# Design review: an antibody Fv against a bacterial LPD11 domain

This site posed a mixed chemical problem. Greasy side chains from helices shared it with charged residues and a polar loop, so a binder had to cover hydrocarbon without leaving nearby polar groups buried and unpaired. The target was a bacterial LPD11 domain-containing protein, possibly just one domain of it, and the binder was an antibody Fv.

Target sequence: MEDWSKKEPRFCYMLLDRLRQDCEYYLRIGGSANCLWADSEKEQIQTMIDIWNSFPDGDKPEWLTMEQINEFAQKMGVDI

Starting design: VH: QVQLQESGAELVRPGASVKLSCKASGYTFTDKFMNWVKQRPGQGLEWIGNIGPKRGDTNYNQKFKDKATLTVDKSSNTAYIQLSSPTSEDSAVYYCTRGSGKSGYWGQGTTLTVSA VL: DIQLTQSPALMSASPGEKVTMTCSASSSSFLIYWYQQKPRSSPKPWIYLVSSLESGVPARFSGSGSGTSYSLTISSMEAEDAATYYCQQIDAPPYTFGGGTKLELK

The predicted pose of the binder on its target:
Amino acid sequence: MEDWSKKEPRFCYMLLDRLRQDCEYYLRIGGSANCLWADSEKEQIQTMIDIWNSFPDGDKPEWLTMEQINEFAQKMGVDI
Amino acid sequence: QVQLQESGAELVRPGASVKLSCKASGYTFTDKFMNWVKQRPGQGLEWIGNIGPKRGDTNYNQKFKDKATLTVDKSSNTAYIQLSSPTSEDSAVYYCTRGSGKSGYWGQGTTLTVSA
Amino acid sequence: DIQLTQSPALMSASPGEKVTMTCSASSSSFLIYWYQQKPRSSPKPWIYLVSSLESGVPARFSGSGSGTSYSLTISSMEAEDAATYYCQQIDAPPYTFGGGTKLELK
């Protein structure tokens, strides 16, 4: 399990944004894992959760909420 | 245990189309991209392209777009690369690798020799 | 396409020496991966996400960098580290590799 708090915050924001964009594209094209950074829908969502949680409350990205991550999970068939 | 078993070495004549295979086991085949990578003797690695087995979607390196065709057979958990009109420049080891470019698992490689 | 240039193409190091090799991208990249390859073997995943070590990779290895400049470092050379190392970007297809750095034991 990666400790995202040890990675540079700028890297974590960039990866989280890439993961979000991948999920949006996934849903637009009808559910093909070939557009995800991760190896599976579950890994994609769990990685987003882990990175998001690694930020202190004052540093959560304004462009992504945990509610939105949960919506991705539901729409992508991931049970979290 | 994830395993990618590639087909055996091939010796072909120029122009005789060839199809190499990569049989996957130890995971759900349709969940992961399969990539193909070329390595000529004593040379570096070239990403050829990938294929998502669920839908058959492909991404090709433009360099290989007219040379390589990637396909899958979901019933046998096998990915294929077909090389059209082989020349000596196509003599290389061909690796299949699993993942969205971030390749955690590699096949053992298939040596293709194109002889006059 | 993003081109990756690795330097040097060939280098030697004695046991115990610090080794640093570089991977330069033609445009800004952040999803940089490294592979180790020994003769007659498939490349092995070595470092992912710039700086994270794959399972089983010795702690003497490290990765660093940002923007267009990335490095793989071995803090103290061991004989088993003699190999060719490749970087790869997965920011955008085609997912290109660098040309490799061959590291020999001196």
């Amino acid at each position: 399990m990666e400790d995202w708090s040890k990675k540079e915050p700028r890297f974590c924001y960039m990866l989280l944004d890439r993961l979000r964009q991948d999920c949006e594209y996934y849903l637009r094209i009808g559910g093909s894992a070939n557009c995800l950074w991760a190896d599976s829908e579950k890994e994609q969502i769990q990685t987003m959760i882990d990175i998001w949680n690694s930020f202190p409350d004052g540093d959560k990205p304004e462009w992504l909420t945990m509610e939105q991550i949960n919506e991705f999970a539901q729409k992508m068939g991931v049970d979290i | 245990q994830v395993q990618l078993q590639e087909s055996g070495a091939e010796l072909v004549r120029p122009g005789a189309s060839v199809k190499l295979s990569c049989k996957a086991s130890g995971y759900t085949f349709t969940d992961k991209f399969m990539n193909w990578v070329k390595q000529r003797p004593g040379q570096g690695l070239e990403w050829i392209g990938n294929i998502g087995p669920k839908r058959g979607d492909t991404n090709y390196n433009q360099k290989f777009k007219d040379k390589a065709t990637l396909t899958v057979d979901k019933s046998s958990n096998t990915a294929y690369i077909q090389l059209s009109s082989p020349t000596s420049e196509d003599s290389a080891v061909y690796y299949c690798t699993r993942g969205s470019g971030k390749s955690g698992y590699w096949g053992q490689g298939t040596t293709l020799t194109v002889s006059a | 396409d993003i081109q990756l240039t690795q330097s040097p193409a060939l280098m030697s190091a004695s046991p115990g020496e610090k080794v640093t090799m570089t991977c330069s991208a033609s445009s800004s990249s952040f999803l940089i991966y490294w592979y180790q390859q020994k003769p007659r073997s498939s490349p092995k995943p070595w470092i992912y996400l710039v700086s994270s070590l794959e399972s089983g990779v010795p702690a003497r290895f490290s990765g660093s960098g940002s923007g267009t400049s990335y490095s793989l470092t071995i803090s103290s050379m061991e004989a088993e580290d003699a190999a060719t190392y490749y970087c790869q970007q997965i920011d955008a297809p085609p997912y290109t590799f660098g040309g490799g750095t061959k590291l020999e034991l001196k």

All structures and outcomes here came from computation, and none was measured in an assay. Numbering runs sequentially along each chain. Binder residues are marked VH or VL, and each variant was built on the running best.

## The VL loops and VH CDR1

The first variant combined two VL swaps, Y to R at position 33 in CDR1 and S to K at position 52 in CDR2. Honestly, it looked like a large step backward in the prediction. VL Y33 had only grazed target W37, while VL S52 had hydrogen-bonded to target E2 and K7. Afterward the complex could not be modelled reliably. A lysine beside target K7 may have been repelled, but neither swap was isolated.

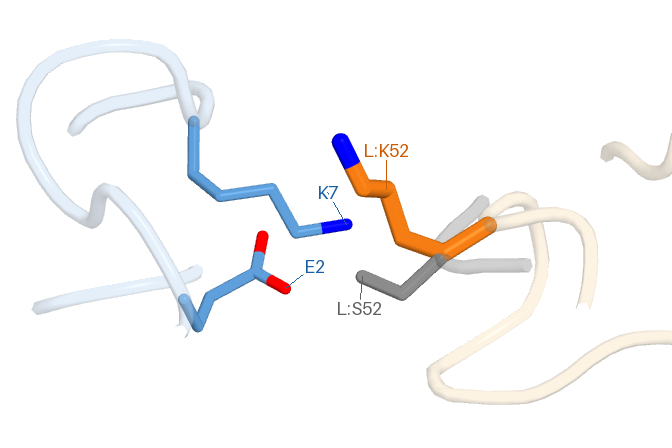
The VL S to K swap at position 52 is shown with target E2 and K7, with the old side chain gray, the new one orange and target residues blue. In every panel, a dashed line is a polar contact in that particular model; only those that persist from model to model count as bonds in the text.

With Y to T at VL position 33, the variant was expected to bind about as well as the running best. Threonine gave up the faint touch on target W37 and made no lasting contact. Elsewhere, VH K32 gained a salt bridge to target D39 and a hydrogen bond to the A38 backbone, while VH F33 left target A33. The tyrosine ring seemed dispensable in this background, and the starting design was kept.

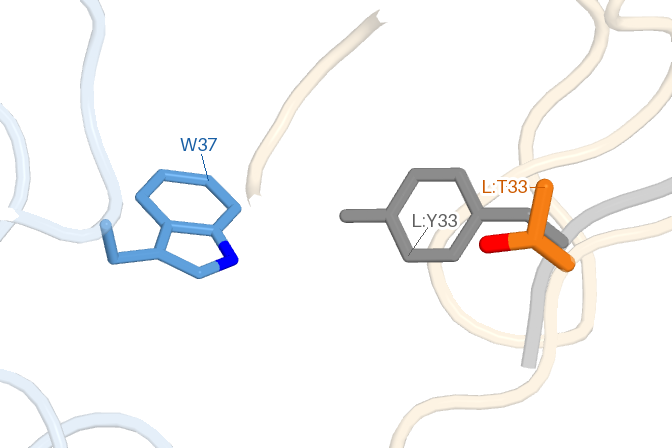
The VL Y to T swap at position 33 is shown with target W37.

Pairing F to Y at VH position 33 with F to L at VL position 30, both in CDR1 loops, weakened predicted binding. The VH tyrosine stayed against target N34 but lost A33. VL F30 had lain across target F11, M14, L15 and R18, whereas leucine only brushed F11 and M14. VL V50 picked up target F11, but thinner coverage of this largely hydrophobic patch was a plausible cost.

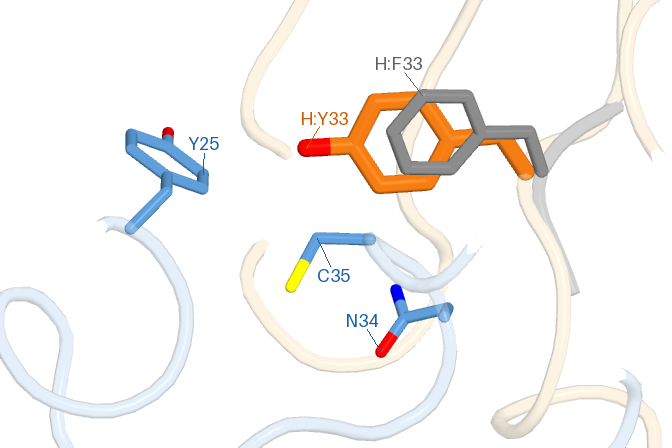
The VH F to Y swap at position 33 is shown with target Y25, N34 and C35, the old binder overlaid on the new pose.

The L to F swap at VL position 49, in CDR2, looked like a step backward in the model. Leucine had nestled against target W4, K7 and F11, with its backbone hydrogen-bonded to K7. Phenylalanine kept W4 and F11 and reached W37, but lost K7 entirely. New contacts from VH K32 to target D39 and VL L31 to target F11 did not compensate. The rigid ring may have pushed the loop away from K7.

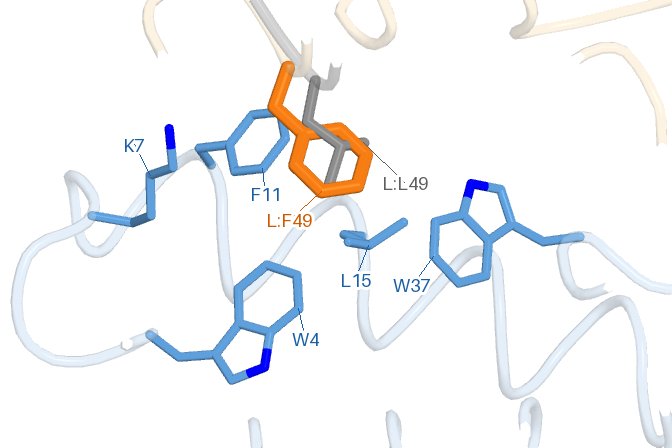
The VL L to F swap at position 49 is shown with target W4, K7, F11, L15 and W37.

## VH CDR3 and the target's helical face

The variant with G to L at VH position 99, in CDR3, was predicted to bind about as tightly as the running best. Glycine had skimmed target D39, and leucine found no consistent partner. VH K32 gained hydrogen bonds to target N34 and A38, and VH G101 paired backbones with target W37, while VH F33 lost target A33. The added hydrocarbon apparently had nothing to cover, and it was not kept.

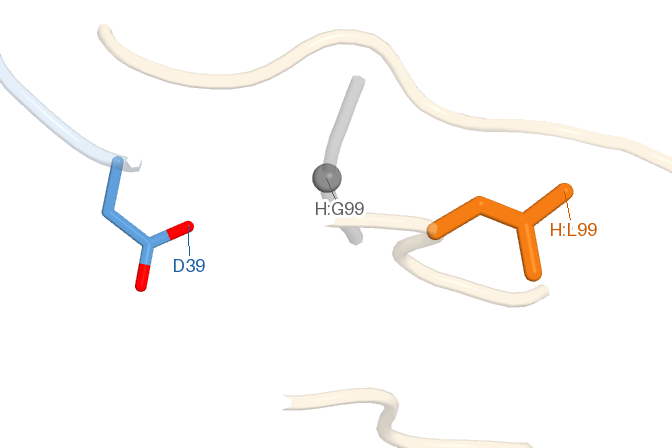
The VH G to L swap at position 99 is shown with target D39.

On its own, F to L at VL position 30 sharply weakened predicted binding. The ring that had spanned target F11, M14, L15 and R18 was gone, and no trustworthy placement of the binder emerged. A broad, flat side chain probably suited this helical face better than a branched one. The contacts did not explain why the earlier pairing with VH Y33 had suffered less.

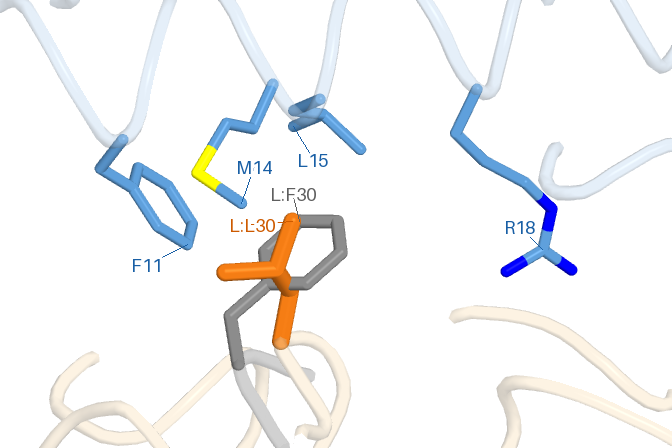
The VL F to L swap at position 30 is shown with target F11, M14, L15 and R18.

Honestly, the S to W mutant at VL position 51, in CDR2, looked like a computed setback. Serine had hydrogen-bonded to target K7. Tryptophan leaned on target F11 instead, and the backbone bond from VL L49 to K7 also disappeared. Extra aromatic contact seemed a poor trade for those polar links.

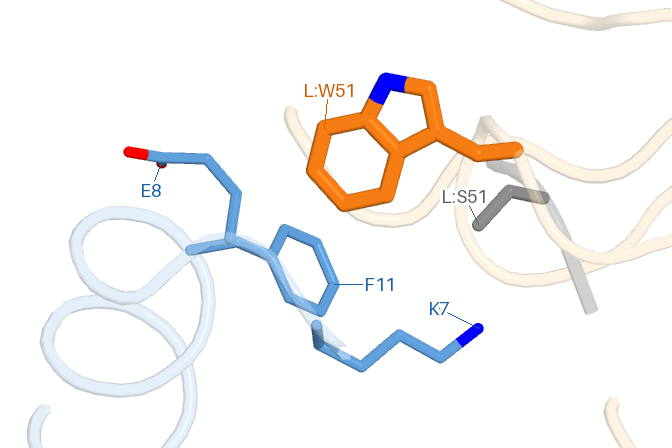
The VL S to W swap at position 51 is shown with target K7, E8 and F11.

## The CDR1 loops of both chains

The variant with K to Y at VH position 32 was expected to bind far more tightly than the running best. Lysine had rested against target D39 without a salt bridge. Tyrosine lay against target S40 and hydrogen-bonded to E43. Around it, the VH D31 backbone bonded to target S40, VH F33 paired backbones with target D39, and VH N50 bonded to target N34. A firm ring with a polar tip likely seated the whole loop better than a flexible charge had. This became the running best.

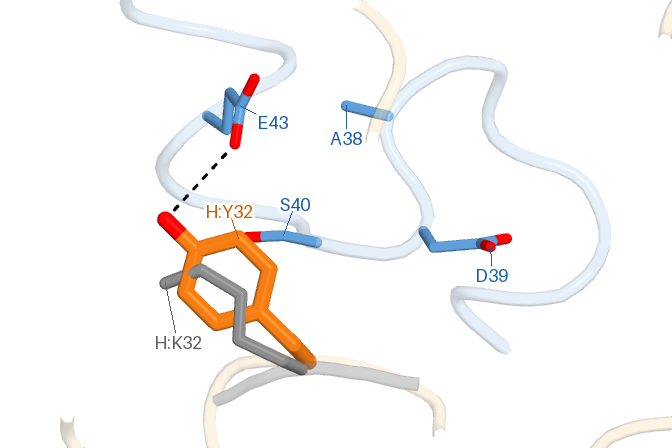
The VH K to Y swap at position 32 is shown with target A38, D39, S40 and E43, the old binder overlaid on the new pose.

In that new background, F to A at VL position 30 weakened predicted binding. Alanine retained only target M14 from the patch that phenylalanine had covered. VL L31 took up target L15 and the VH S100 backbone bonded to target D39, without making up the loss. The penalty was milder than for leucine alone, but the backgrounds differed, so the results suggested a preference for the ring without establishing a size trend.

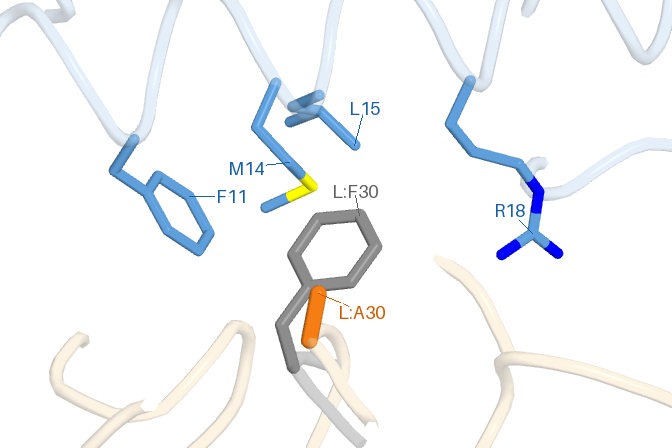
The VL F to A swap at position 30 is shown with target F11, M14, L15 and R18.

## The CDR2 loops and their neighbors

The next variant joined K to Y at VH position 102, in CDR3, with S to Q at VL position 52. It looked like a major step backward in the model. The lysine had lain against target E43, whereas tyrosine contacted target E2, W4 and T47, hydrogen-bonding to T47. Glutamine kept serine's bond to target K7 but lost E2, and both VL L49 and VL S51 lost their bonds to K7. Either removing a positive charge near an acid or disturbing VL CDR2 could have been responsible.

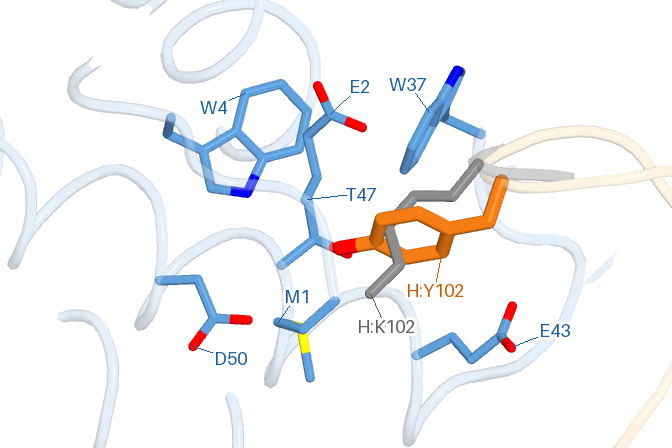
The VH K to Y swap at position 102 is shown with target residues including E2, W4, E43 and T47.

With D to H at VH position 57, in CDR2, the variant was expected to bind about as well as the running best. Aspartate had hydrogen-bonded to target S32. Histidine sat against S32, bonded to the G31 and S32 backbones, and reached N34 through its own backbone. This loop seemed to accept either polar partner, and aspartate stayed.

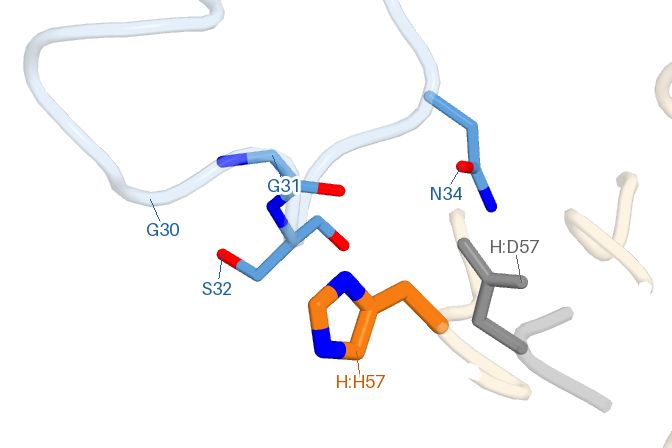
The VH D to H swap at position 57 is shown with target G30, G31, S32 and N34.

Two VL swaps, L to F at position 31 in CDR1 and Y to F at framework position 48, together weakened predicted binding. VL residue 31 moved from target W37 to L15 and R18, while VL F30 lost L15, perhaps through crowding. Without its hydroxyl, VL residue 48 touched target E2 and W4 but could no longer hydrogen-bond to E2. Bonds from VL L49 to target K7 and VH R55 to target G30 also vanished. The cost could not be divided between the swaps.

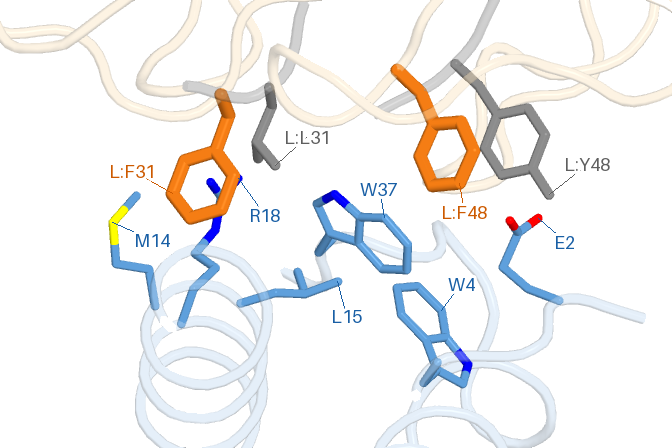
The VL swaps L to F at position 31 and Y to F at position 48 are shown with target E2, W4, M14, L15, R18 and W37.

## The CDR3 loops and VL CDR2

Honestly, combining S to G at VH position 100 with Y to R at VL position 95, both in CDR3 loops, looked like a large predicted improvement. The tyrosine had hardly reached target N34, whereas arginine formed a salt bridge with target D39. Serine had lightly touched target A38 and E43, and glycine skimmed W37, A38 and D39. VH G101 gained a backbone pairing with target W37, though VH N50 lost its bond to target N34. Charge pairing and a more pliable loop may both have helped, but neither was tested alone. Both swaps entered the running best.

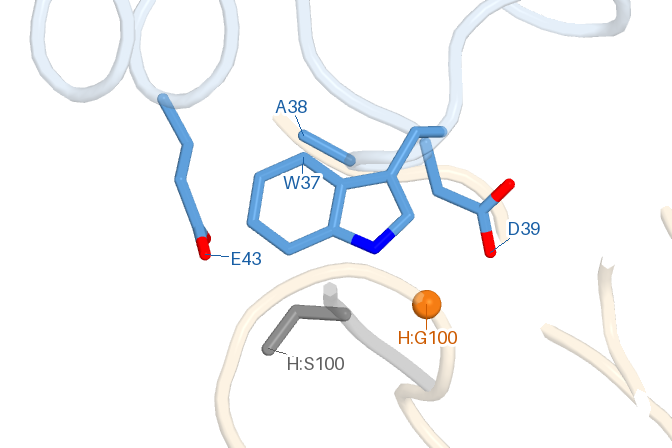
The VH S to G swap at position 100 is shown with target W37, A38, D39 and E43.

The variant with D to N at VL position 91, in CDR3, was predicted to match the running best, more or less. Both residues hydrogen-bonded to target R18 through their backbone, which probably explained why removing the charge mattered little. Aspartate was retained.

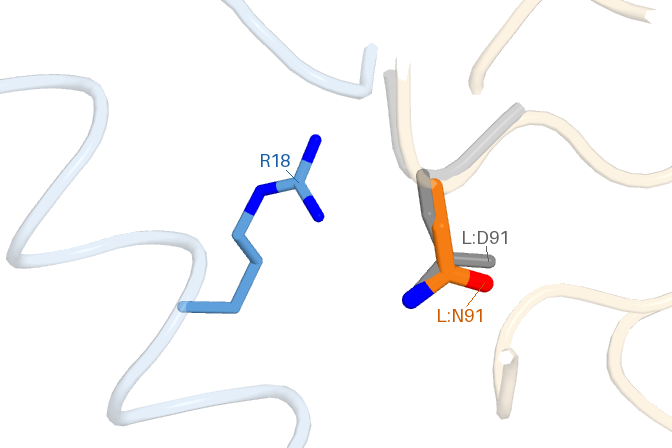
The VL D to N swap at position 91 is shown with target R18.

Together, G to A at VH position 99 and L to H at VL position 49 greatly weakened predicted binding. Alanine lost glycine's slight contact with target A38 and D39. By then, VL L49 had been fitting among target W4, K7, F11, L15 and W37. Histidine kept W4, F11 and the backbone bond to K7 and added a bond to E2, but relinquished L15 and W37.

VL F30 also lost target R18, VL Y33 its bond to W37, and VL Y48 its bond to E2, despite new contacts from VL L31 to F11 and VL I90 to R18. Since leucine had been tolerated at VH position 99 in an earlier background, a polar ring in a greasy pocket was the likelier cause, though it was not isolated.

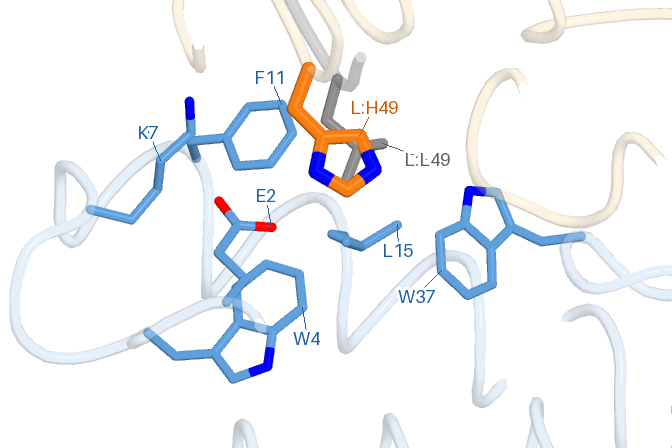
The VL L to H swap at position 49 is shown with target E2, W4, K7, F11, L15 and W37.

## What the target asks of a binder

The best design carried K to Y at VH position 32, S to G at VH position 100 and Y to R at VL position 95. It was predicted to bind far better than the start, with a confidently modelled interface.

Final design: VH: QVQLQESGAELVRPGASVKLSCKASGYTFTDYFMNWVKQRPGQGLEWIGNIGPKRGDTNYNQKFKDKATLTVDKSSNTAYIQLSSPTSEDSAVYYCTRGGGKSGYWGQGTTLTVSA VL: DIQLTQSPALMSASPGEKVTMTCSASSSSFLIYWYQQKPRSSPKPWIYLVSSLESGVPARFSGSGSGTSYSLTISSMEAEDAATYYCQQIDAPPRTFGGGTKLELK

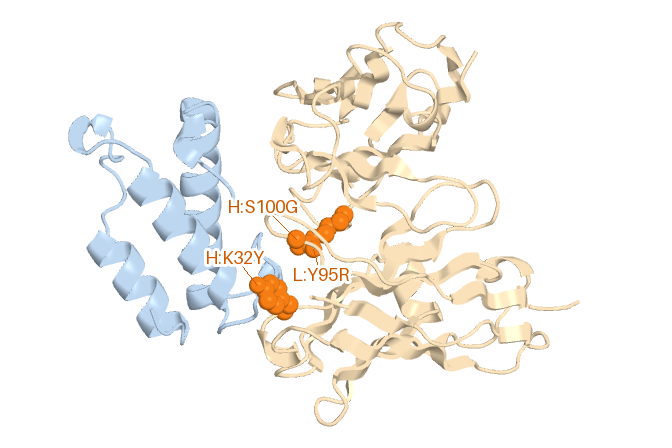
The whole final complex is shown with the target pale blue, the binder pale orange and side chains that differ from the start as orange spheres.

On the hydrophobic side, the predictions favored an aromatic ring at VL position 30, across target F11, M14, L15 and R18, and leucine at VL position 49, among W4, F11, L15 and W37. Beside these, they favored keeping the hydroxyls of VL Y48, S51 and S52, which bonded to target E2, K7 or both.

Along target W37 to E43, they favored tyrosine at VH position 32 and the combination of VH G100 with a positive VL R95 facing D39. Backbone pairing from VH F33 and G101 accompanied that arrangement, with VH K102 beside target E43. VH positions 57 and 99 and VL positions 33 and 91 each tolerated a single swap without gain.

The predictions argued against trimming VL F30, putting rings at VL positions 49 or 51, or lengthening VL S52, although that last change was only tested in pairs. New contacts did not pay in any variant that broke the hydrogen bonds from VL CDR2 to target K7.